User: The target is a NUDIX hydrolase from Actinomycetes: MDPVHAVPAPSVFVTVAQPTDDGRLLVGRMAPSTAAPGRWQLPGGTIEPTQRSGTTLDMDELRRHAAKELAEEVGRDVPAEDPELWMVTRGDKGNVGLHFRTRPCPADTLTEQYTALVCAESAQGRTPELDRIAFIRSNADVAGLGGRIADFLSVLAARHAATGTTGQAYVREAVDVGQARRRP

The starting binder is a nanobody: QVQLQESGGGLVQPGGSLRLSCAASGRIYSFDDMSWFRQAPGKEREFVATAILSTDSTFYADSVQGRFTVSRDNAKNTVYLQMNSLKPEDTAVYYCAIFRWYGYPNSTPYWGQGTQVTVSS

In silico complex, binder last:
Amino acid sequence: MDPVHAVPAPSVFVTVAQPTDDGRLLVGRMAPSTAAPGRWQLPGGTIEPTQRSGTTLDMDELRRHAAKELAEEVGRDVPAEDPELWMVTRGDKGNVGLHFRTRPCPADTLTEQYTALVCAESAQGRTPELDRIAFIRSNADVAGLGGRIADFLSVLAARHAATGTTGQAYVREAVDVGQARRRP
Amino acid sequence: QVQLQESGGGLVQPGGSLRLSCAASGRIYSFDDMSWFRQAPGKEREFVATAILSTDSTFYADSVQGRFTVSRDNAKNTVYLQMNSLKPEDTAVYYCAIFRWYGYPNSTPYWGQGTQVTVSS
């Protein structure tokens, strides 16, 4: 027990759910050089503490951050106002995920954009943050991804499958990842 | 276009070790991944380990981390799975697979035929 150690505040991260027009969801595998090698997840990134210390983050800033992460990791450019907050999760360590969702895009288009990103980064001597992408329809596809799975991914995949392909408006809700993985 | 042959399975007591081999024939690309999966009776197939051929990086399912090690012999196109500290819950048919990612997400993997591992006292 550490009698004087203060527990750091949990991190906040943003992801982007990029659906395909045939009802699948884009996922990516973290490259070996990252902090979470081989883990499959949605595109995304952590919100820096300095971004929160001087101002309250508003929804428009969060949307722009989501659009930026999608462009940087997948090569998919969307208008900064296009992502909409879809789900909020709280992980076992209390870290908070703000999961945005954007409009559907054909899988072949996403594949072309990702391939172009990988080529451009390689030409500049860089490696991509996501070294693979895949498209999943439901939790049944998650087991076959060939890697570790981010704790939020199963919950989001189940919600995506339950919503269908219509792109209907979503009610934002907080989901406790640990409780959602257990049977209700 | 590629064929995979697993070997090295068998019966072992808890706490024992086995080394599985997966020999690949046919064309193997540096950007392929070679992975191990396993399937116990009545359960879904689950990920065990991957070796990334281009970088020699390896990664593992949480349930086997620290007990299993992937290695490879590029001259023989063979990947090994060293399984130590085996437990009854490791009992399964073990499959190797090649995932060919180049230019094609969700590529259908090439599967081996499988080798039985049974851990029983």
């Amino acid at each position: 027990m550490d009698p004087v150690h203060a527990v750091p505040a949990p991190s906040v991260f943003v992801t982007v759910a990029q659906p395909t027009d045939d009802g699948r969801l884009l996922v990516g595998r973290m490259a070996p050089s990252t902090a979470a090698p081989g883990r499959w997840q949605l595109p995304g990134g952590t919100i820096e503490p300095t971004q929160r210390s001087g101002t309250t983050l508003d929804m428009d800033e969060l949307r722009r951050h989501a659009a930026k992460e999608l462009a940087e990791e997948v090569g998919r450019d969307v208008p900064a106002e296009d992502p909409e907050l879809w789900m909020v999760t709280r992980g076992d360590k209390g870290n908070v995920g703000l999961h945005f969702r954007t409009r559907p895009c054909p899988a072949d288009t996403l594949t072309e954009q990702y391939t172009a990103l990988v080529c451009a980064e390689s030409a500049q001597g860089r490696t991509p943050e996501l070294d693979r992408i895949a498209f999943i329809r439901s939790n049944a596809d998650v087991a076959g991804l060939g890697g570790r799975i981010a704790d939020f991914l199963s919950v989001l995949a189940a919600r995506h499958a339950a919503t269908g392909t219509t792109g209907q408006a979503y009610v934002r809700e907080a989901v406790d990842v640990g409780q959602a993985r257990r049977r209700p | 276009q590629v064929q995979l042959q697993e070997s090295g399975g068998g019966l072992v007591q808890p706490g024992g070790s086995l080394r599985l081999s997966c020999a690949a024939s046919g064309r193997i690309y540096s950007f392929d991944d070679m992975s191990w999966f396993r399937q116990a009776p009545g359960k879904e197939r689950e990920f065990v380990a991957t070796a990334i051929l281009s970088t020699d990086s390896t990664f593992y399912a949480d349930s086997v981390q620290g007990r299993f090690t992937v290695s490879r012999d590029n001259a023989k196109n063979t990947v090994y799975l060293q399984m130590n500290s085996l437990k009854p819950e490791d009992t399964a048919v073990y499959y190797c697979a090649i995932f060919r990612w180049y230019g094609y997400p969700n590529s259908t993997p090439y599967w081996g035929q499988g080798t039985q591992v049974t851990v029983s006292s």

Where do they meet?

Reply: Numbering sequentially along each chain, the binder's CDR3 lies against the target strand from Arg132 to Phe135. CDR1 and CDR2 face target Arg29, Pro32 and Arg132, while the framework covers the target loop at Gly146. Structures and binding effects alike are computed by a predictive model, not measured.

User: What do the binder substitutions Y29F and P105A do?

Reply: Binder Tyr29 has no stable contact, while Pro105 in CDR3 rests on target Thr111, Ile133 and Phe135. Predicted affinity rises, making this the current lead. Binder Phe29 stays uninvolved, Ala105 keeps target Thr111 and Ile133, and binder Tyr104 gains target Tyr114 and Val118. Binder Ile52 shifts from target Pro32 to Arg29, and a hydrogen bond and salt bridge to target Arg132 disappear. Removing proline may let CDR3 settle against the helix, though neither substitution is tested alone.

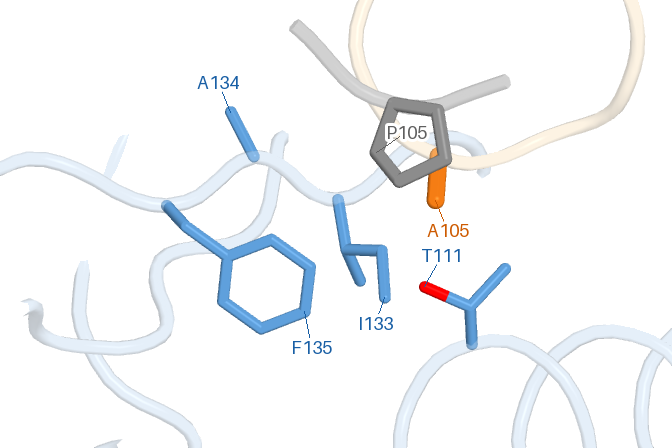
P105A beside target Thr111, Ile133 and Phe135, with the old side chain gray, the new orange and the target blue. Dashes in these pictures mark polar contacts in a single prediction; some don't hold up in repeat predictions, and the text doesn't count them.

User: Building on that, what about F99S and Y104W?

Reply: In CDR3, Phe99 touches target Gly146, while Tyr104 lies on target Tyr114 and Val118 and pairs backbones with Ile133. Predicted affinity is essentially unchanged, so neither is kept. Ser99 loses its contact, while Trp104 preserves tyrosine's and adds target Thr115. The loss and gain may cancel.

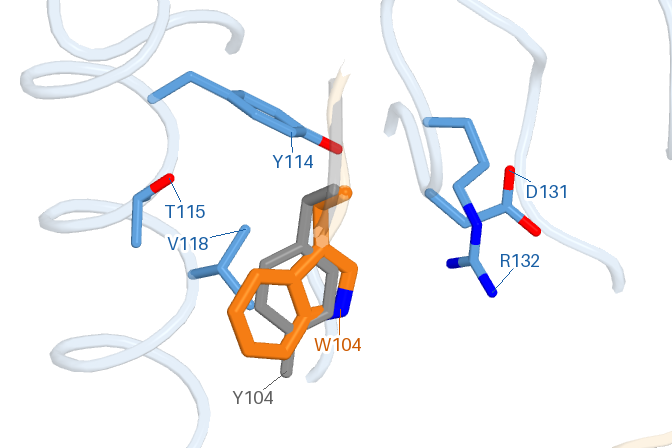
Y104W beside target Tyr114, Thr115 and Val118.

User: And F59L with G103I?

Reply: Phe59 in CDR2 covers target Pro37 and Gly38, and Gly103 in CDR3 grazes target Arg132. The pair greatly underperforms the current lead in silico. Both positions keep their contacts, and binder Asp33 regains its salt bridge to target Arg132, but binder Ala105 leaves target Thr111. The contacts hardly explain the drop; perhaps the loop needs glycine's flexibility.

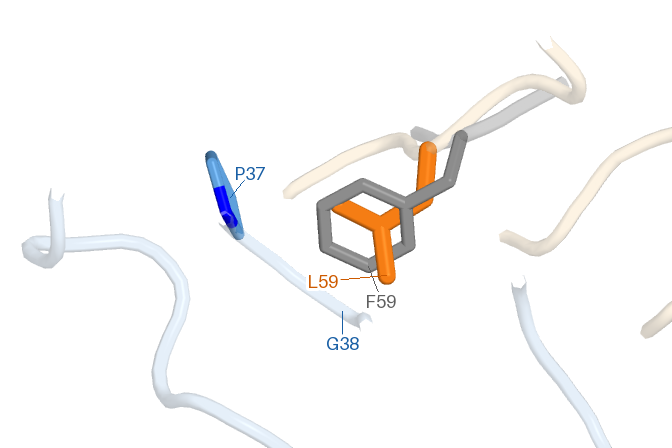
F59L beside target Pro37 and Gly38.

User: How about G103Q and A105S?

Reply: Binder Gly103 skims target Arg132, and binder Ala105 sits on target Thr111 and Ile133. Predicted affinity falls sharply. Gln103 brushes target Thr115, Ser105 holds only target Ile133, and binder Phe37 leaves target Gly144, despite gains at target Arg132 and Pro32. Losing glycine may again strain the loop, or serine may be too polar here.

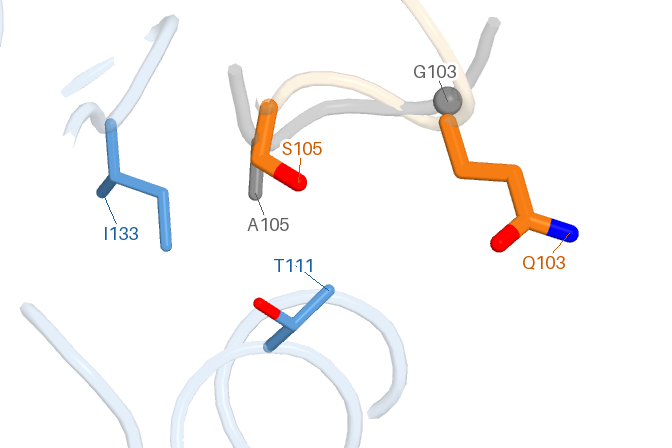
A105S and G103Q with target Thr111 and Ile133.

User: What if Y104W comes with N106I?

Reply: Binder Tyr104 leans on the target helix. Asn106 in CDR3 pairs backbones with target Ile133, and both touches target Phe135 and hydrogen-bonds to its backbone. This step is expected to hurt badly, and no reliable binding pose emerges. Since Trp104 is tolerated alongside F99S, suspicion falls on isoleucine, whose side chain cannot hydrogen-bond.

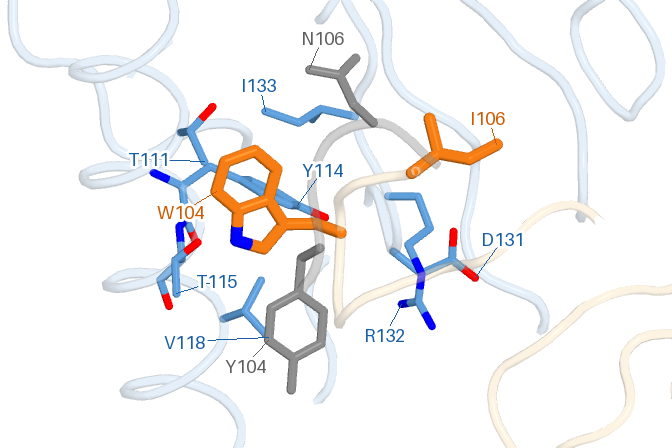
Y104W and N106I overlaid on the earlier pose, with target Tyr114, Val118 and Ile133.

User: What do T55D and D56G do?

Reply: In CDR2, Thr55 just reaches target Pro32, and binder Asp56 has no lasting partner. Predicted affinity decreases steeply, and the binder's placement becomes uncertain. Such sparse contacts don't explain that, though the loop's shape may change.

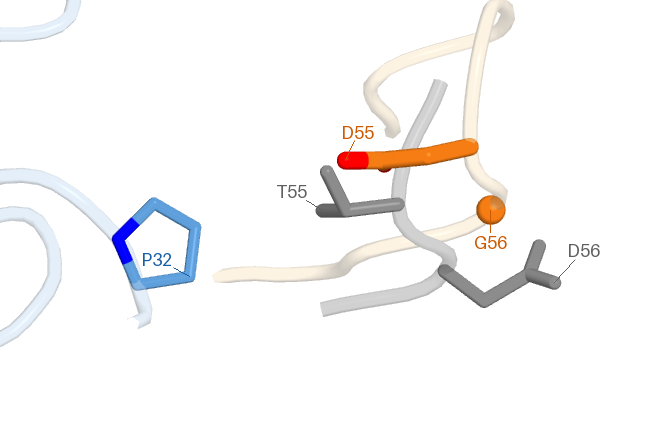
T55D and D56G near target Pro32.

User: And D33K with N106I?

Reply: Asp33 in CDR1 forms a salt bridge with target Arg29, while binder Asn106 holds the target strand. The variant underperforms severely in silico, with no trustworthy pose. Lysine would put a positive charge beside arginine, plausibly compounding the loss of asparagine.

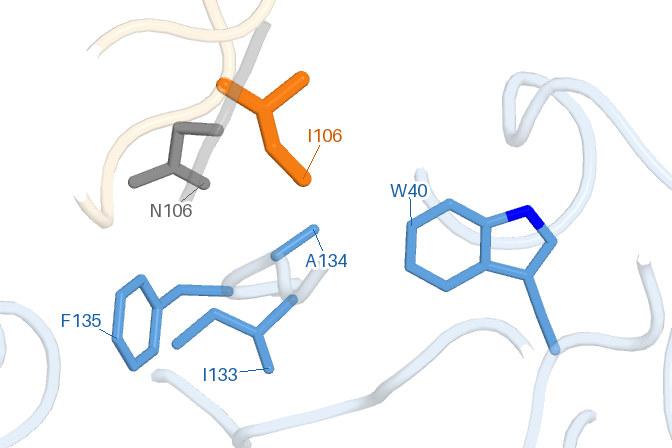
N106I overlaid on the earlier pose, with target Trp40, Ile133 and Phe135.

User: What about I52V and N106Y?

Reply: Ile52 in CDR2 rests against target Arg29, and binder Asn106 against target Ile133 and Phe135. Predicted affinity falls. Val52 only grazes target Arg29 and Arg132, Tyr106 trades the strand for target Trp40, and binder Ala105 loses target Ile133. New contacts from other binder residues to both arginines apparently cannot make up for the loosened strand.

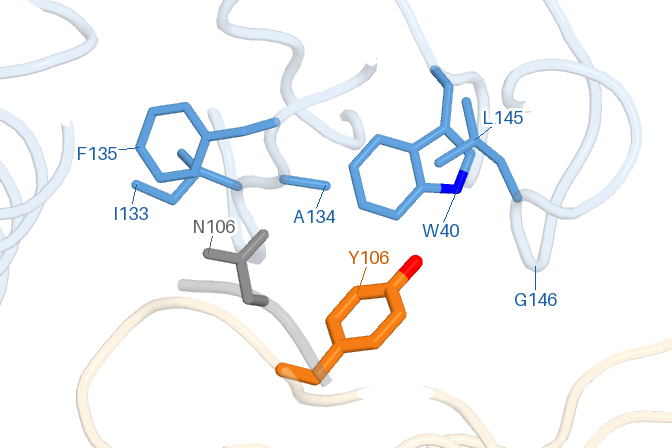
N106Y among target Trp40, Ile133 and Phe135.

User: How do D33G and N106L fare?

Reply: Binder Asp33 pairs with target Arg29, and binder Asn106 bonds to the strand. Replacing them is expected to hurt greatly, and the complex cannot be modelled confidently. Glycine offers no charge and leucine no amide, so both polar anchors are probably weakened.

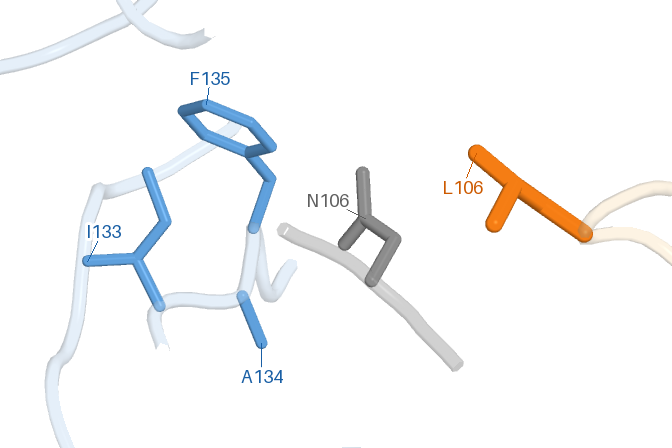
N106L overlaid on the earlier pose, with target Ile133, Ala134 and Phe135.

User: And F59K with N106F?

Reply: Binder Phe59 covers target Pro37 and Gly38, while binder Asn106 meets target Ile133 and Phe135. Predicted affinity falls far below the current lead's, leaving no dependable pose. Lysine may be repelled by nearby target Arg29, and phenylalanine cannot reproduce an amide's hydrogen bonds.

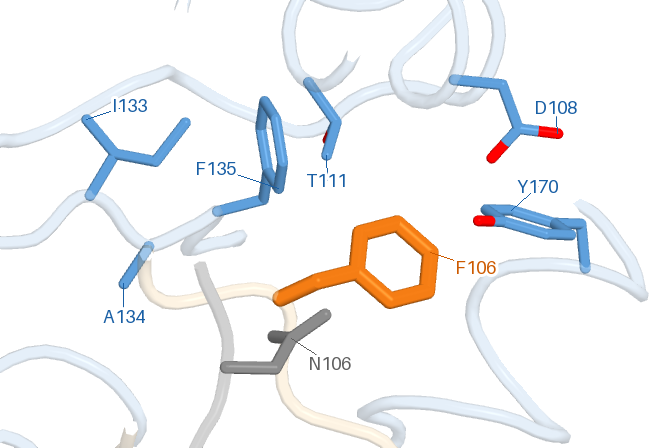
N106F with target Thr111, Ile133 and Phe135.

User: What happens with Y104Q and N106R?

Reply: Binder Tyr104 lies on the helix and, like Asn106, pairs backbones with target Ile133. This variant underperforms by a wide margin in silico, its position unresolved. Glutamine lacks a broad ring, and arginine may be too long to fit beside the strand.

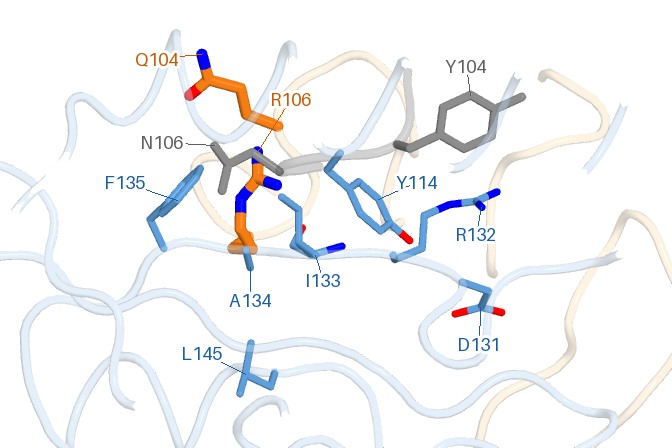
Y104Q and N106R overlaid on the earlier pose, with target Tyr114, Ile133 and Phe135.

User: What about D33G with N106Q?

Reply: Binder Asp33 engages target Arg29, and binder Asn106 the strand. Predicted affinity decreases greatly, and no clear pose forms. Glutamine's extra carbon may misplace the amide, though losing aspartate's charge could suffice.

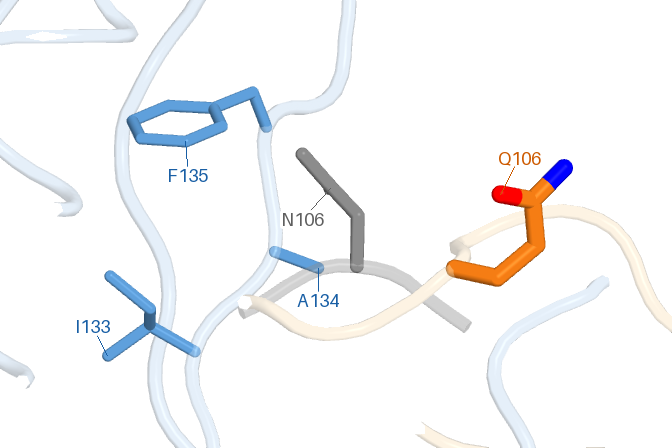
N106Q overlaid on the earlier pose, with target Ile133, Ala134 and Phe135.

User: And D33W with N106Y?

Reply: These replace the same partners of target Arg29 and the strand. They are expected to hurt severely, and the binder finds no convincing placement. Tyr106 still allows a pose alongside I52V, so exchanging aspartate for bulky tryptophan probably adds damage.

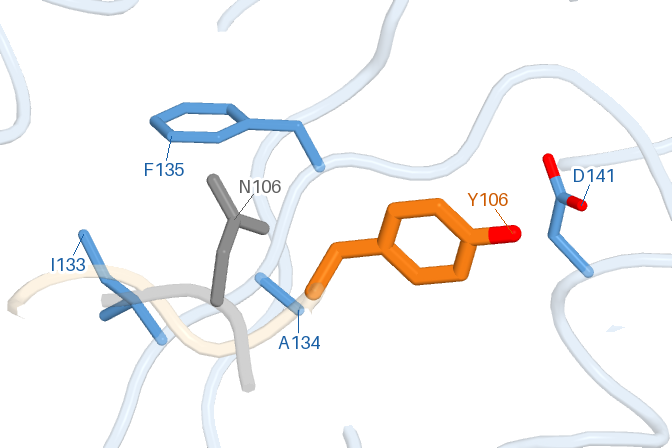
N106Y overlaid on the earlier pose, with target Ile133, Phe135 and Asp141.

User: How about Y104H and N106T?

Reply: Binder Tyr104 touches target Tyr114 and Val118, while binder Asn106 bonds to target Ile133 and Phe135. In silico, the pair underperforms heavily. His104 keeps tyrosine's contacts, but Thr106 merely brushes target Ile133 and Ala134, and binder Ala105 loses target Thr111. The weaker hold on the strand seems the likelier cause.

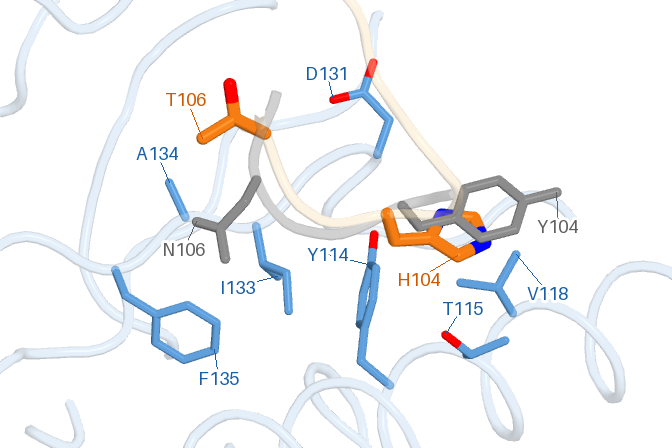
Y104H and N106T with target Tyr114, Val118, Ile133 and Phe135.

User: What do F59L and W101F do?

Reply: Binder Phe59 sits on target Pro37 and Gly38, and Trp101 in CDR3 on target Trp40 and Arg132. Predicted affinity decreases. Both replacements keep those partners, and Leu59 adds target Arg29 and Pro32, amid mixed changes elsewhere. The contacts don't explain the decline; smaller side chains may bury less surface.

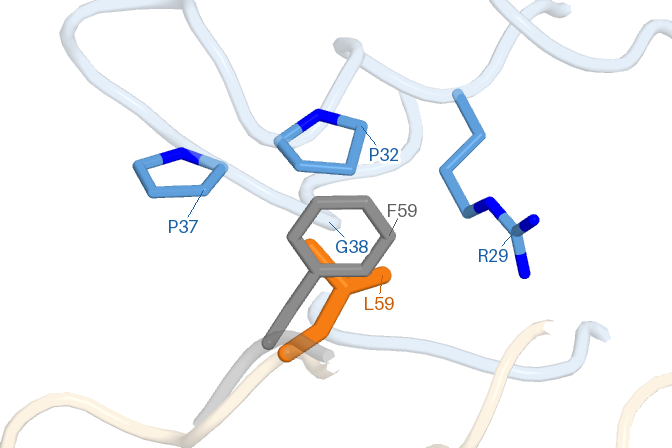
F59L with target Arg29, Pro32, Pro37 and Gly38, the old binder overlaid on the new pose.

User: And F31N with I52T?

Reply: Phe31 in CDR1 has no stable contact in the current lead, and binder Ile52 leans on target Arg29. Predicted affinity increases, and this becomes the current lead. Binder Asn31 and Ser54 now hydrogen-bond to target Arg132. Thr52 only skims target Arg29, while binder Phe59 gains that arginine and target Pro32, and binder Phe37 leaves target Gly144. Small polar residues probably suit this charged patch, though the credit cannot be divided.

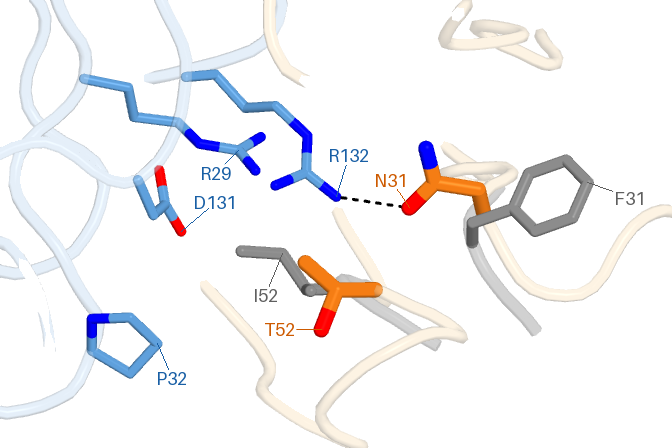
I52T and F31N with target Arg29, Pro32 and Arg132.

User: From there, what about Y104R and N106Q?

Reply: Binder Tyr104 now covers target Tyr114, Thr115 and Val118, binder Asn106 touches target Phe135, and both pair backbones with target Ile133. Predicted affinity falls steeply. Arg104 only grazes target Thr111 and Ile133, and Gln106 scarcely reaches target Phe135. The backbone pairing and the new hydrogen bonds to target Arg132 vanish, though binder Asp33 bridges to it again. CDR3 appears to slip from its seat.

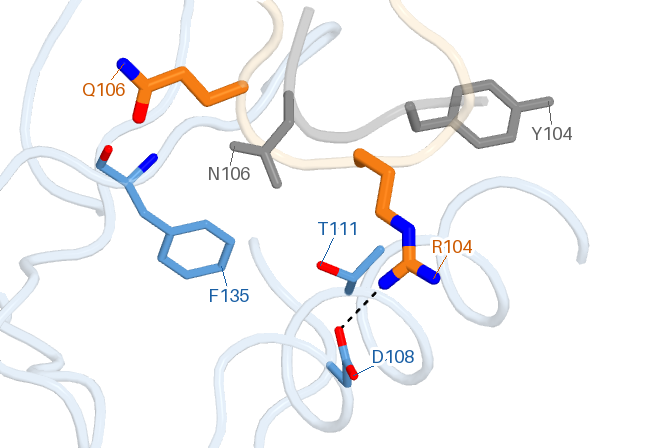
Y104R and N106Q with target Asp108, Thr111 and Phe135, the old binder overlaid on the new pose.

User: Which design is best overall?

Reply: The one carrying Y29F, F31N, I52T and P105A far outperforms the start in silico, with a confidently predicted interface: QVQLQESGGGLVQPGGSLRLSCAASGRIFSNDDMSWFRQAPGKEREFVATATLSTDSTFYADSVQGRFTVSRDNAKNTVYLQMNSLKPEDTAVYYCAIFRWYGYANSTPYWGQGTQVTVSS

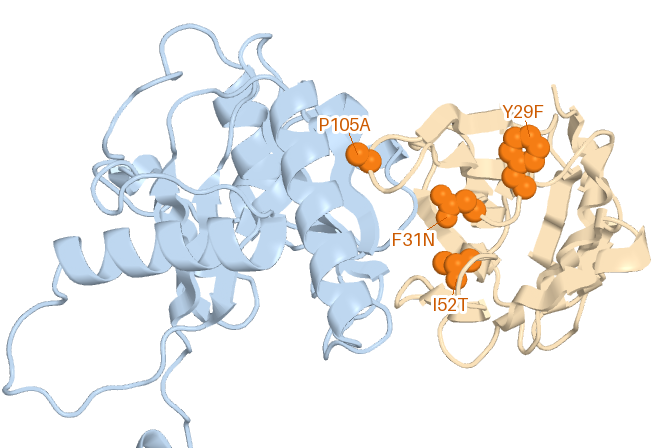
The final complex, with the target pale blue, the binder pale orange and side chains that differ from the start as orange spheres.

User: What does this target want from a binder?

Reply: The predictions favor a CDR3 that pairs backbones with target Ile133. That goes with glycine at binder position 103, a large aromatic at 104 against the helix, alanine at 105 and asparagine at 106. Every variant replacing Asn106 underperforms in silico, although each carries a second substitution.

Around the target's arginines, they favor acidic or small polar partners: binder Asp33 for target Arg29, and binder Asn31 and Ser54 for target Arg132. Binder aromatics supply the packing, with Phe59 over target Pro32 and Pro37, Trp101 against target Trp40, and the binder's Phe37, Phe47 and Phe99 over target Gly146. Binder Asp62 adds a salt bridge to target Arg148.

The predictions argue against removing the charge at binder position 33, adding a side chain at 103, putting a long polar residue at 104 or replacing Asn106. They also disfavor shrinking Phe59 and Trp101 together, and assuming that residues with little contact, such as binder Thr55 and Asp56, are free to change.